Scientist: What stands out at this site is a tryptophan on a target helix, with a phenylalanine right beside it: two aromatic rings next to each other. What are we looking at?

Colleague: The target is the tRNA(fMet)-specific endonuclease VapC from Methanomicrobia, and the binder is a minibinder of 86 residues. Besides those rings, the site offers greasy residues, several glutamates and a few arginines. Both the structures and the binding outcomes are computed predictions, not measurements: each outcome rests on how well the interface scores in a predicted structure.

Scientist: These are the two chains, and every mutation is made in the binder.
Target sequence: MKSYKPMVAVDTSAIVKWFKIEENRESALKLRSWTEEGEITLVISAILPSECARGLKKAGWENKEIYEALDLLDRITNLCAIDLIPVDRLVVKSAQALVVEQNLYSADAIHAATAILTGSDFFVSSDAHHTKKSLEEYMENKGVKVLKLSEIERIEEE
Starting binder sequence: ELTKDMKIIGILALLAERLVDKYSKEEAKEIVKETHKKLKGFSSEELDKYAKENFPDVSDATFRVAALFFGGPSPFSVLRYIELLS

The two are predicted to dock like this:
């Protein structure tokens, strides 16, 4: 039917579940499976791997374990349909506006700006780190549907 | 807290990386499927021993991360990984 595949932007809260046994990990693994199978293109900011490292450090992982996880993330990024988006001047300017207008932490604004500027169809974050309603409405007005990780089955609704 | 299934799949992931250099992707996948059947009968302690004996150069950290990353109820993540590596 359709010849294109959805572009799904994600923040770090969703991806870190590839490495941690916690709630909604099964949904995060499903996103990876879809990406590996070519059913979607994942869109991630270049800051995401560094944020993953911090999340694993806070979870008590040893340095060697964290480096192994980062190596695996790099390998999957290179092997699959994953667009790693640099934080260039355009992303920075868009994120600055989001910080000011939506009262976001800088990293959250970078993820949202990345989703908008790539023209991603969806933006997914963990249920615990969900997007506040004002930002969700702003992103929908820009053509980006915001989903919690528990809601990703809605991506399949053509 | 790695489950038995995660340990099995972690071992299969380590095996897959060796196999893709030596075998066709079809052969590598078959070896992974046969090894999966074998390891399903192992206890968690037997899996730890198997990993140490068969992958002595692989650190505990590498094994644990592979088990977490590839872990699931079936070997499909590893079979897909073989496809991607080939």
């Amino acid at each position: 039917m359709k010849s294109y595949k959805p572009m799904v932007a994600v923040d770090t809260s969703a991806i870190v579940k590839w490495f941690k046994i916690e709630e909604n990990r099964e949904s995060a693994l499903k996103l990876r499976s879809w990406t590996e199978e070519g059913e979607i293109t994942l869109v991630i900011s270049a800051i995401l791997p560094s944020e993953c490292a911090r999340g694993l450090k806070k979870a008590g992982w040893e340095n060697k374990e964290i480096y192994e996880a980062l190596d695996l993330l790099d390998r999957i990024t290179n092997l699959c349909a994953i667009d790693l988006i640099p934080v260039d001047r355009l992303v920075v300017k868009s994120a600055q506006a989001l910080v000011v207008e939506q009262n976001l932490y800088s990293a959250d604004a970078i993820h949202a700006a990345t989703a908008i500027l790539t023209g991603s169809d969806f933006f997914v974050s963990s249920d615990a780190h969900h997007t506040k309603k004002s930002l969700e409405e702003y992103m929908e007005n820009k053509g980006v549907k915001v989903l919690k990780l528990s809601e990703i089955e809605r991506i399949e609704e053509e | 807290e790695l489950t038995k299934d995660m340990k099995i799949i972690g071992i299969l992931a380590l095996l897959a990386e060796r196999l893709v250099d030596k075998y066709s992707k079809e052969e590598a996948k078959e070896i992974v499927k046969e090894t999966h059947k074998k390891l399903k009968g192992f206890s968690s302690e037997e899996l730890d021993k198997y990993a140490k004996e068969n992958f002595p150069d692989v650190s505990d950290a590498t094994f644990r991360v592979a088990a977490l990353f590839f872990g699931g109820p079936s070997p499909f993540s590893v079979l897909r990984y073989i496809e991607l590596l080939s």
The reference is the best design so far, beginning with this one. Take a variant with Leu68Lys on helix 4 and Arg80Leu, Leu84Phe and Leu85Met on helix 5. Is it expected to increase the affinity of the binder for the target?

Colleague: No; a decrease is expected, so the reference stays. In the reference, binder Leu68 rests against target Ile21 and Trp61, and its backbone hydrogen-bonds to Arg25. Arg80 lies along target Glu36 and Glu37, Leu84 meets Glu36, Leu79 and Cys80, and Leu85 only grazes Arg75 and Leu79. The model of the variant is too uncertain to show what replaces these contacts. The bulkier Phe84 may fit less well, but with four mutations together none can be singled out.

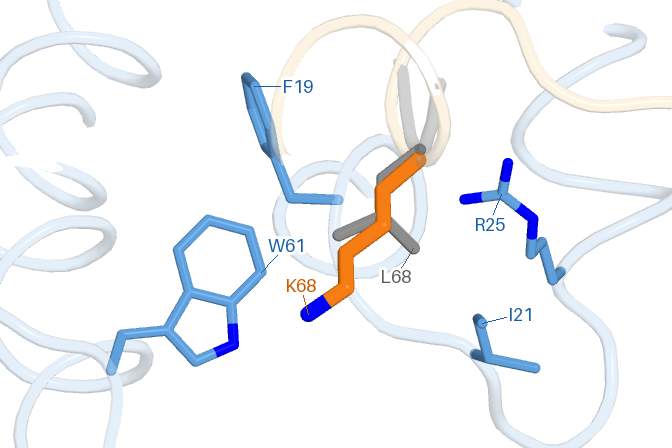
Leu68Lys in the binder, with the old side chain in gray, the new one in orange and target residues Phe19, Ile21, Arg25 and Trp61 in blue. Throughout, dashed lines are the polar contacts of just the one model drawn; a bond that most other predictions lack is treated as absent in the text.

Scientist: Now Arg80Tyr alone, on helix 5. Is it true, as a labmate of mine thinks, that this variant binds the target more poorly than the reference?

Colleague: No, binding is predicted to be comparable, and the reference is kept. Arg80 lies against target Glu36 and Glu37. Tyr80 instead hydrogen-bonds to the backbone of Glu36 and touches Glu36 and Cys80. Elsewhere, binder Leu68 gains Phe19, while Phe69 loses Trp18 and Leu84 loses Glu36 and Cys80. The likely reading is a trade: the ring makes contacts of its own but gives up a positive charge near two acids.

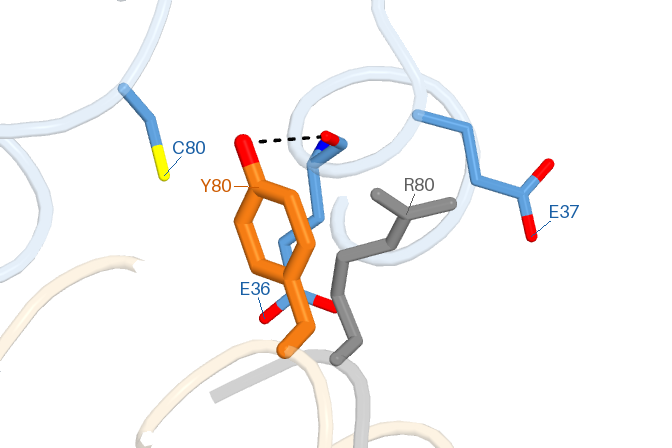
Arg80Tyr in the binder, beside target residues Glu36, Glu37 and Cys80.

Scientist: Next, Ser59Asp in a loop, with Val65Tyr and Phe69Trp on helix 4. Would this variant strengthen how the binder grips the target?

Colleague: No, it is predicted to weaken the grip severely, and the reference stands. Binder Phe69 sits among target Trp18, Phe19, Arg32, Leu72 and Ile76, with a backbone hydrogen bond to Arg32. Val65 meets Trp61, Glu65, Glu68 and Ala69, while Ser59 has only slight contact with Lys64. The new contacts can't be read with confidence. Both new rings are larger than what they replace, so crowding is plausible, though the mutations aren't separated.

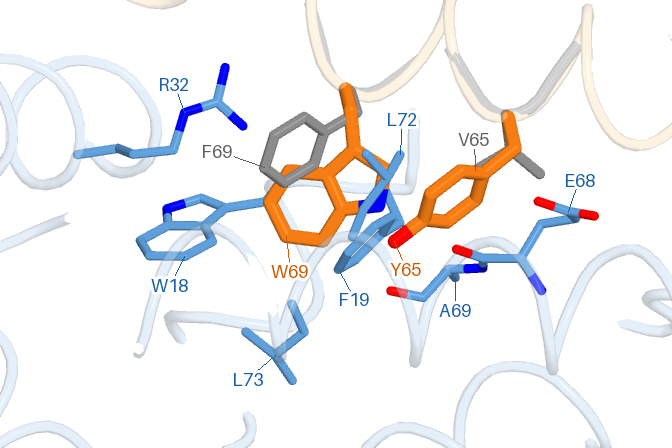
Phe69Trp and Val65Tyr laid onto the earlier design's pose, with target residues Trp18, Phe19, Arg32, Glu68, Ala69, Leu72 and Leu73.

Scientist: How would you describe the impact on binding of Arg64His, Val65Tyr and Phe69Leu, all on helix 4?

Colleague: Strongly negative, most likely, so the reference is unchanged. Arg64 forms a salt bridge with target Glu65, and Val65 and Phe69 hold the contacts I've just described. Again the model gives no dependable view of the replacements. Leu69 is greasy but has no ring to offer the target's aromatic pair, which may matter; the other two mutations could contribute as much.

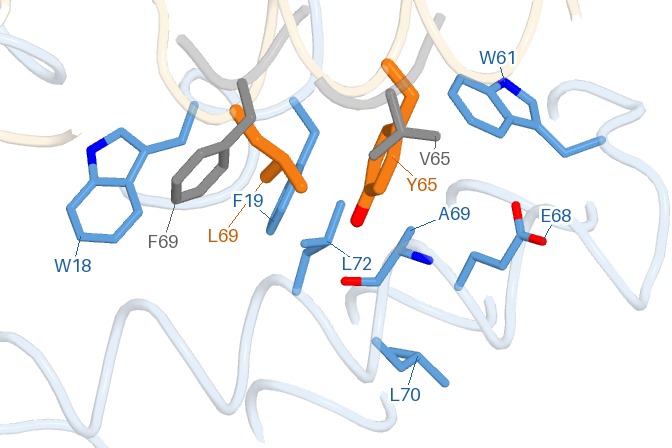
Phe69Leu and Val65Tyr in the binder, near target residues Trp18, Phe19, Trp61, Glu68, Ala69, Leu70 and Leu72.

Scientist: Consider Ala61Asp on helix 4 with Arg80Tyr, Leu84Thr and Leu85Tyr on helix 5. Is this variant expected to increase affinity?

Colleague: No; a decrease is expected, and the reference remains. Ala61 lies against target Lys64 and Glu65, and Leu84 against Glu36, Leu79 and Cys80. What the new side chains do is unclear in the model. Arg80Tyr alone came out level, so the loss more likely comes from the other mutations or from the combination. Thr84, smaller and more polar than leucine, is one candidate.

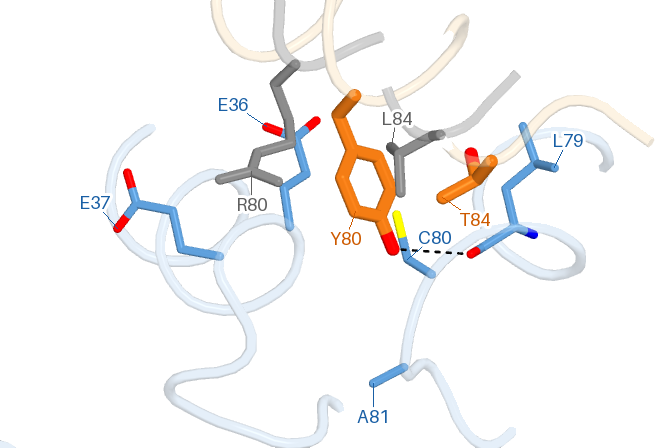
Arg80Tyr and Leu84Thr in the binder, near target residues Glu36, Glu37, Leu79, Cys80 and Ala81.

Scientist: Then Thr62Gln by itself, on helix 4. Is it true, as my labmate thinks, that it binds more poorly than the reference?

Colleague: No, it is predicted to bind much more strongly, and it becomes the new reference. Thr62 hydrogen-bonds to target Glu68 and rests against it; Gln62 keeps only the resting contact. That local change doesn't explain the gain. Further off, binder Arg80 now forms a salt bridge with Glu36 and touches Ser33, and Tyr81 lies against Arg75. The added charge pairing may help.

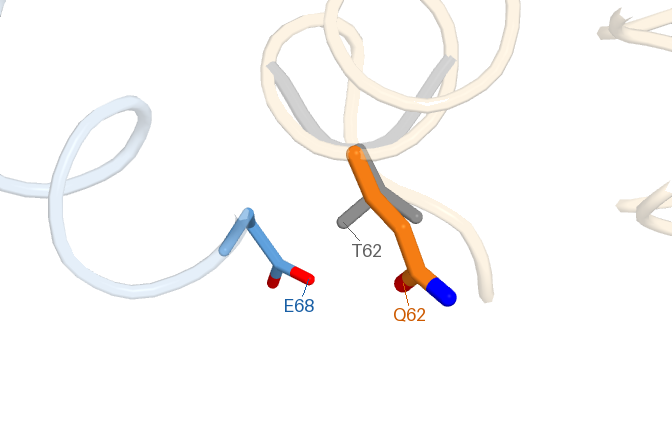
Thr62Gln in the binder, beside target residue Glu68.

Scientist: Would Phe69Glu, as a single mutation on helix 4, strengthen the grip?

Colleague: No, it is predicted to weaken it drastically, and the reference holds. Phe69 has the same neighbours as before: target Trp18, Phe19, Arg32, Leu72 and Ile76. With glutamate there, the model no longer places the side chain reliably. The likely reason is that a charged side chain suits this largely greasy, aromatic surface badly. Here the loss does belong to position 69, since nothing else changes.

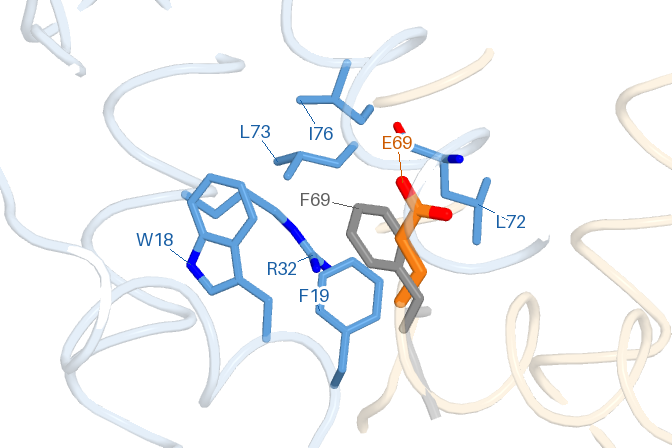
Phe69Glu laid onto the earlier design's pose, with target residues Trp18, Phe19, Arg32, Leu72, Leu73 and Ile76.

Scientist: How would you describe the impact of Lys29Ile on helix 2, Asp60Glu and Ala66Glu on helix 4, and Phe76His on helix 5?

Colleague: Positive, most likely, and all four mutations carry forward into the new reference. Ala66 merely brushes target Leu72, whereas Glu66 forms a salt bridge with Arg75. Tyr81 gives up its packing against Arg75. The other three positions have no lasting target contact before or after. The new pairing of opposite charges is the most visible explanation, but no variant isolates it.

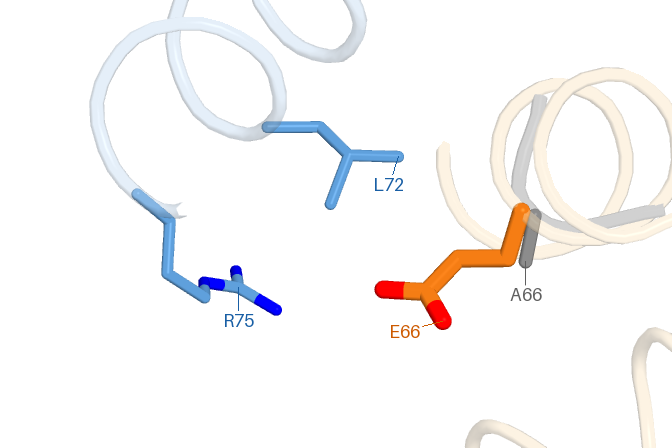
Ala66Glu in the binder, near target residues Leu72 and Arg75.

Scientist: What about Ala61Lys, Arg64Lys, Val65Arg and Phe69Trp, all on helix 4? Is an increase in affinity expected?

Colleague: No; a large decrease is expected, and the reference stays. In it, Ala61 still meets target Lys64 and Glu65, Arg64 still pairs with Glu65, and Phe69 keeps its usual neighbours. Val65 now reaches Phe19 as well as Trp61, Glu65, Glu68 and Ala69. The variant's own contacts are not resolved. Trading the small, greasy Val65 for a long, charged arginine may cost packing, but the share of each mutation is unknown.

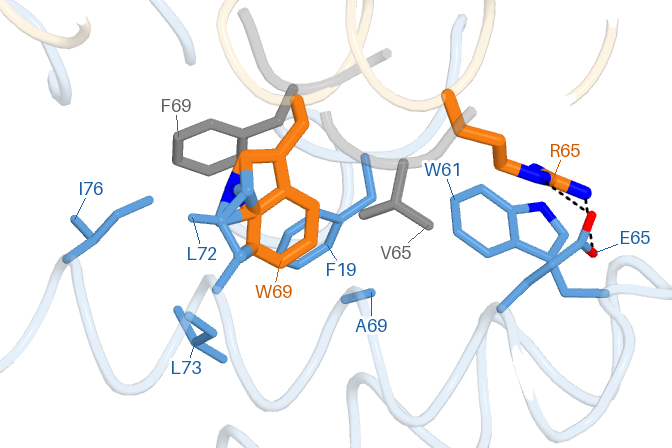
Phe69Trp and Val65Arg in the binder, near target residues Phe19, Trp61, Glu65, Ala69, Leu72, Leu73 and Ile76.

Scientist: Phe69Val alone, then. Does it bind more poorly than the reference, as my labmate thinks?

Colleague: Yes, your labmate is right as far as the predictions go: binding is much poorer, and the reference is retained. Valine is greasy too, but it is smaller and has no ring, so it probably fills less of the space among target Trp18, Phe19, Arg32, Leu72 and Ile76. The model doesn't settle on which contacts survive.

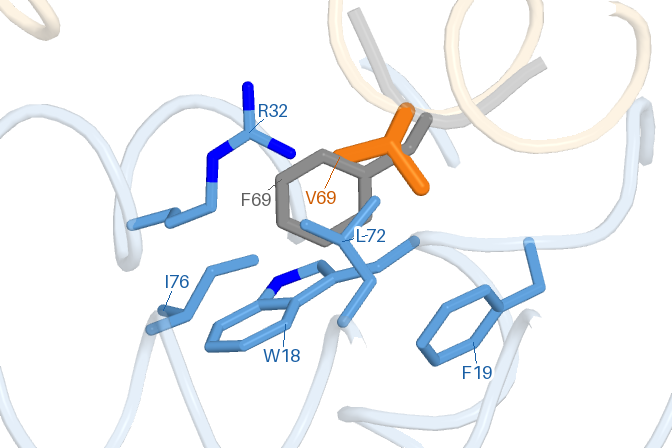
Phe69Val in the binder, among target residues Trp18, Phe19, Arg32, Leu72 and Ile76.

Scientist: Would Arg64Glu, a single mutation on helix 4, strengthen binding?

Colleague: No, a much weaker grip is predicted, and the reference stays. Arg64 forms a salt bridge with target Glu65; Glu64 puts a second negative charge close to it, and repulsion is the likely cause. Binder Glu66 also loses its salt bridge with Arg75, though Tyr81 packs against that arginine again.

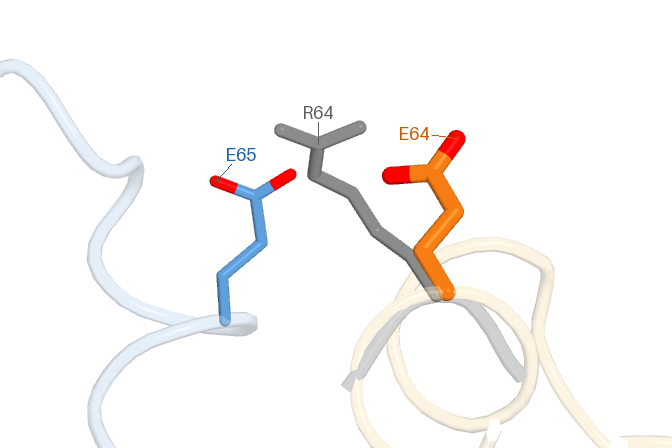
Arg64Glu in the binder, beside target residue Glu65.

Scientist: And Arg64His at the same position: how would you describe its impact?

Colleague: Negative, most likely, though less so than with glutamate; the reference is unchanged. His64 hydrogen-bonds to target Glu65 in place of the salt bridge, and binder Arg80 gains a hydrogen bond to Ser33. Histidine is usually mostly uncharged near neutral pH, so it probably answers the acid less well than arginine.

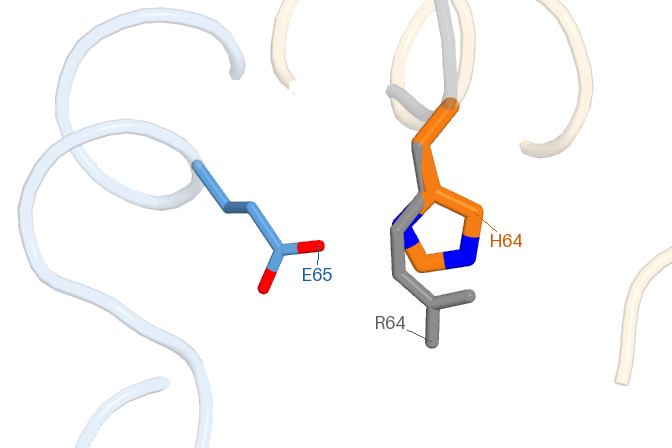
Arg64His in the binder, beside target residue Glu65.

Scientist: Is affinity expected to rise with Arg64Glu, Glu66Asp and Phe70Tyr on helix 4 plus Gly71Pro in the loop after it?

Colleague: No; a large decrease is expected, and the reference stays. Glu66 pairs with target Arg75, Phe70 rests on Leu72, and the backbone of Gly71 hydrogen-bonds to Arg25. None of the replacements is placed clearly. Arg64Glu is heavily unfavorable alone, so its charge clash with Glu65 may account for much of this; what the others add can't be told.

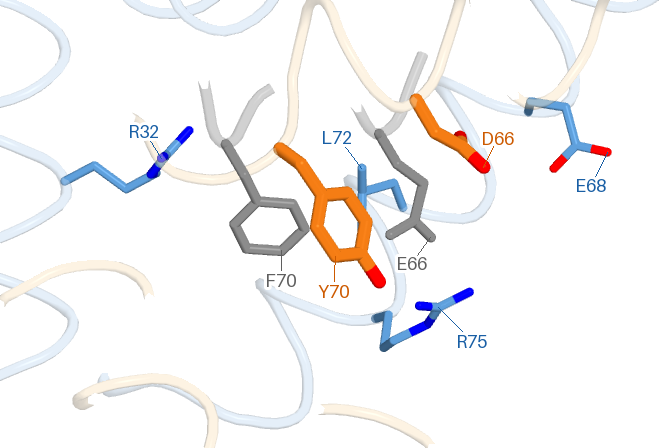
Phe70Tyr and Glu66Asp laid onto the earlier design's pose, with target residues Arg32, Glu68, Leu72 and Arg75.

Scientist: Next, Lys4Gln and Ile8Thr on helix 1, with Leu68Arg on helix 4. Is my labmate right that this variant binds more poorly than the reference?

Colleague: No, it is predicted to bind more strongly, and all three mutations pass into the new reference. Leu68 touches target Ile21 and Trp61. Arg68 gives up Ile21, keeps Trp61 and the backbone hydrogen bond to Arg25, and adds a salt bridge with Glu65. That charge pairing may explain the gain. Positions 4 and 8 have no lasting target contact, but they changed too, so the credit isn't proven.

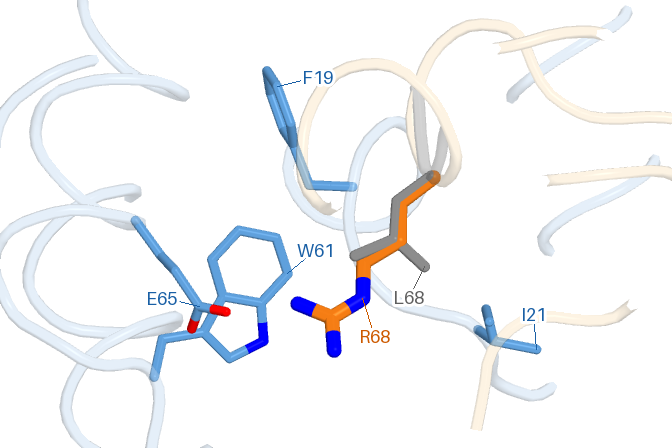
Leu68Arg in the binder, near target residues Phe19, Ile21, Trp61 and Glu65.

Scientist: Would Met6Phe and Glu17Asp on helix 1, with His76Arg and Leu84Trp on helix 5, strengthen the grip?

Colleague: No, it is predicted to weaken it greatly, and the reference stands. Phe6 still meets target Ile21, as Met6 does. Arg76 gains a salt bridge with Glu37, and Trp84 gains Ile76 and a hydrogen bond to the backbone of Glu36 but loses Leu79. Against that, Glu17 has a salt bridge with Arg75 that the shorter Asp17 doesn't keep. That loss may contribute, yet the contacts don't fully explain so large a drop.

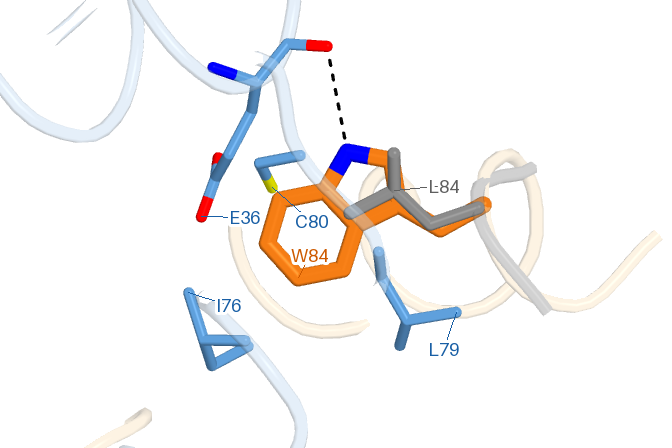
Leu84Trp in the binder, near target residues Glu36, Ile76, Leu79 and Cys80.

Scientist: How would you describe the impact of Ser59Ala in the loop with Gln62Trp, Phe69Asn and Phe70Asn on helix 4?

Colleague: Strongly negative, most likely, so the reference is kept. Ser59 has only faint contact with target Glu68, Gln62 rests against that same residue, and Phe70 against Leu72. Phe69 holds its aromatic and greasy neighbours. The variant's contacts can't be made out. Two small, polar asparagines probably make poor substitutes for two phenylalanines, though the four effects aren't separated.

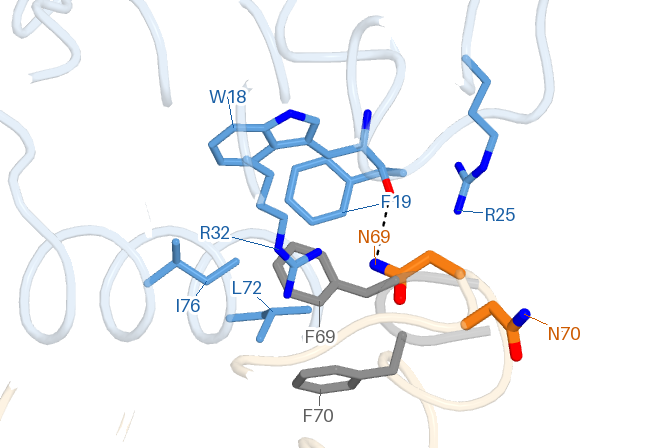
Phe69Asn and Phe70Asn in the binder, near target residues Trp18, Phe19, Arg25, Arg32, Leu72 and Ile76.

Scientist: Which design is best overall, then?

Colleague: The reference carrying Lys4Gln, Ile8Thr, Lys29Ile, Asp60Glu, Thr62Gln, Ala66Glu, Leu68Arg and Phe76His. It is predicted to bind far better than the starting design.
Final binder sequence: ELTQDMKTIGILALLAERLVDKYSKEEAIEIVKETHKKLKGFSSEELDKYAKENFPDVSEAQFRVEARFFGGPSPHSVLRYIELLS

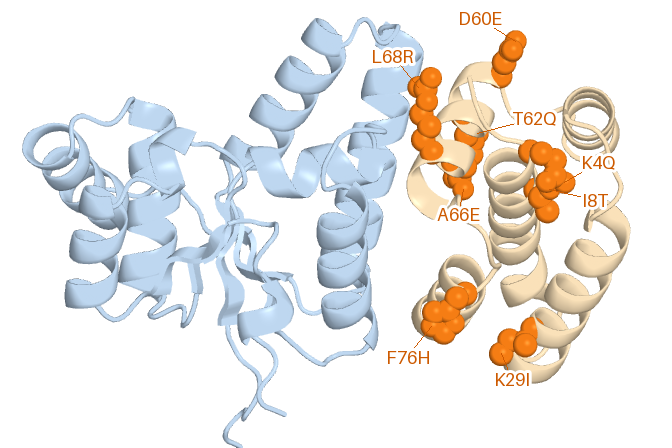
The whole final complex, with the target in pale blue, the binder in pale orange and the side chains that differ from the start as orange spheres.

Scientist: What does this target want from a binder?

Colleague: The predictions favor phenylalanine at binder position 69, against target Trp18, Phe19, Leu72 and Ile76. Glutamate and valine each fail there alone, and variants with tryptophan, leucine or asparagine fail in company. Position 64 wants a full positive charge facing Glu65: histidine is worse, and glutamate much worse.

Gln62 is favored over Thr62, for reasons the contacts leave open. Glu66, facing Arg75, and Arg68, facing Glu65, look helpful, but each arrived with other mutations. Position 80 tolerates arginine or tyrosine, at least in the starting design.

More tentatively, keep Val65 small and greasy, keep Leu84, and keep Glu17 paired with Arg75; changes there appear only in losing groups. Above all, avoid putting charge or lost bulk at position 69, or a negative charge beside Glu65.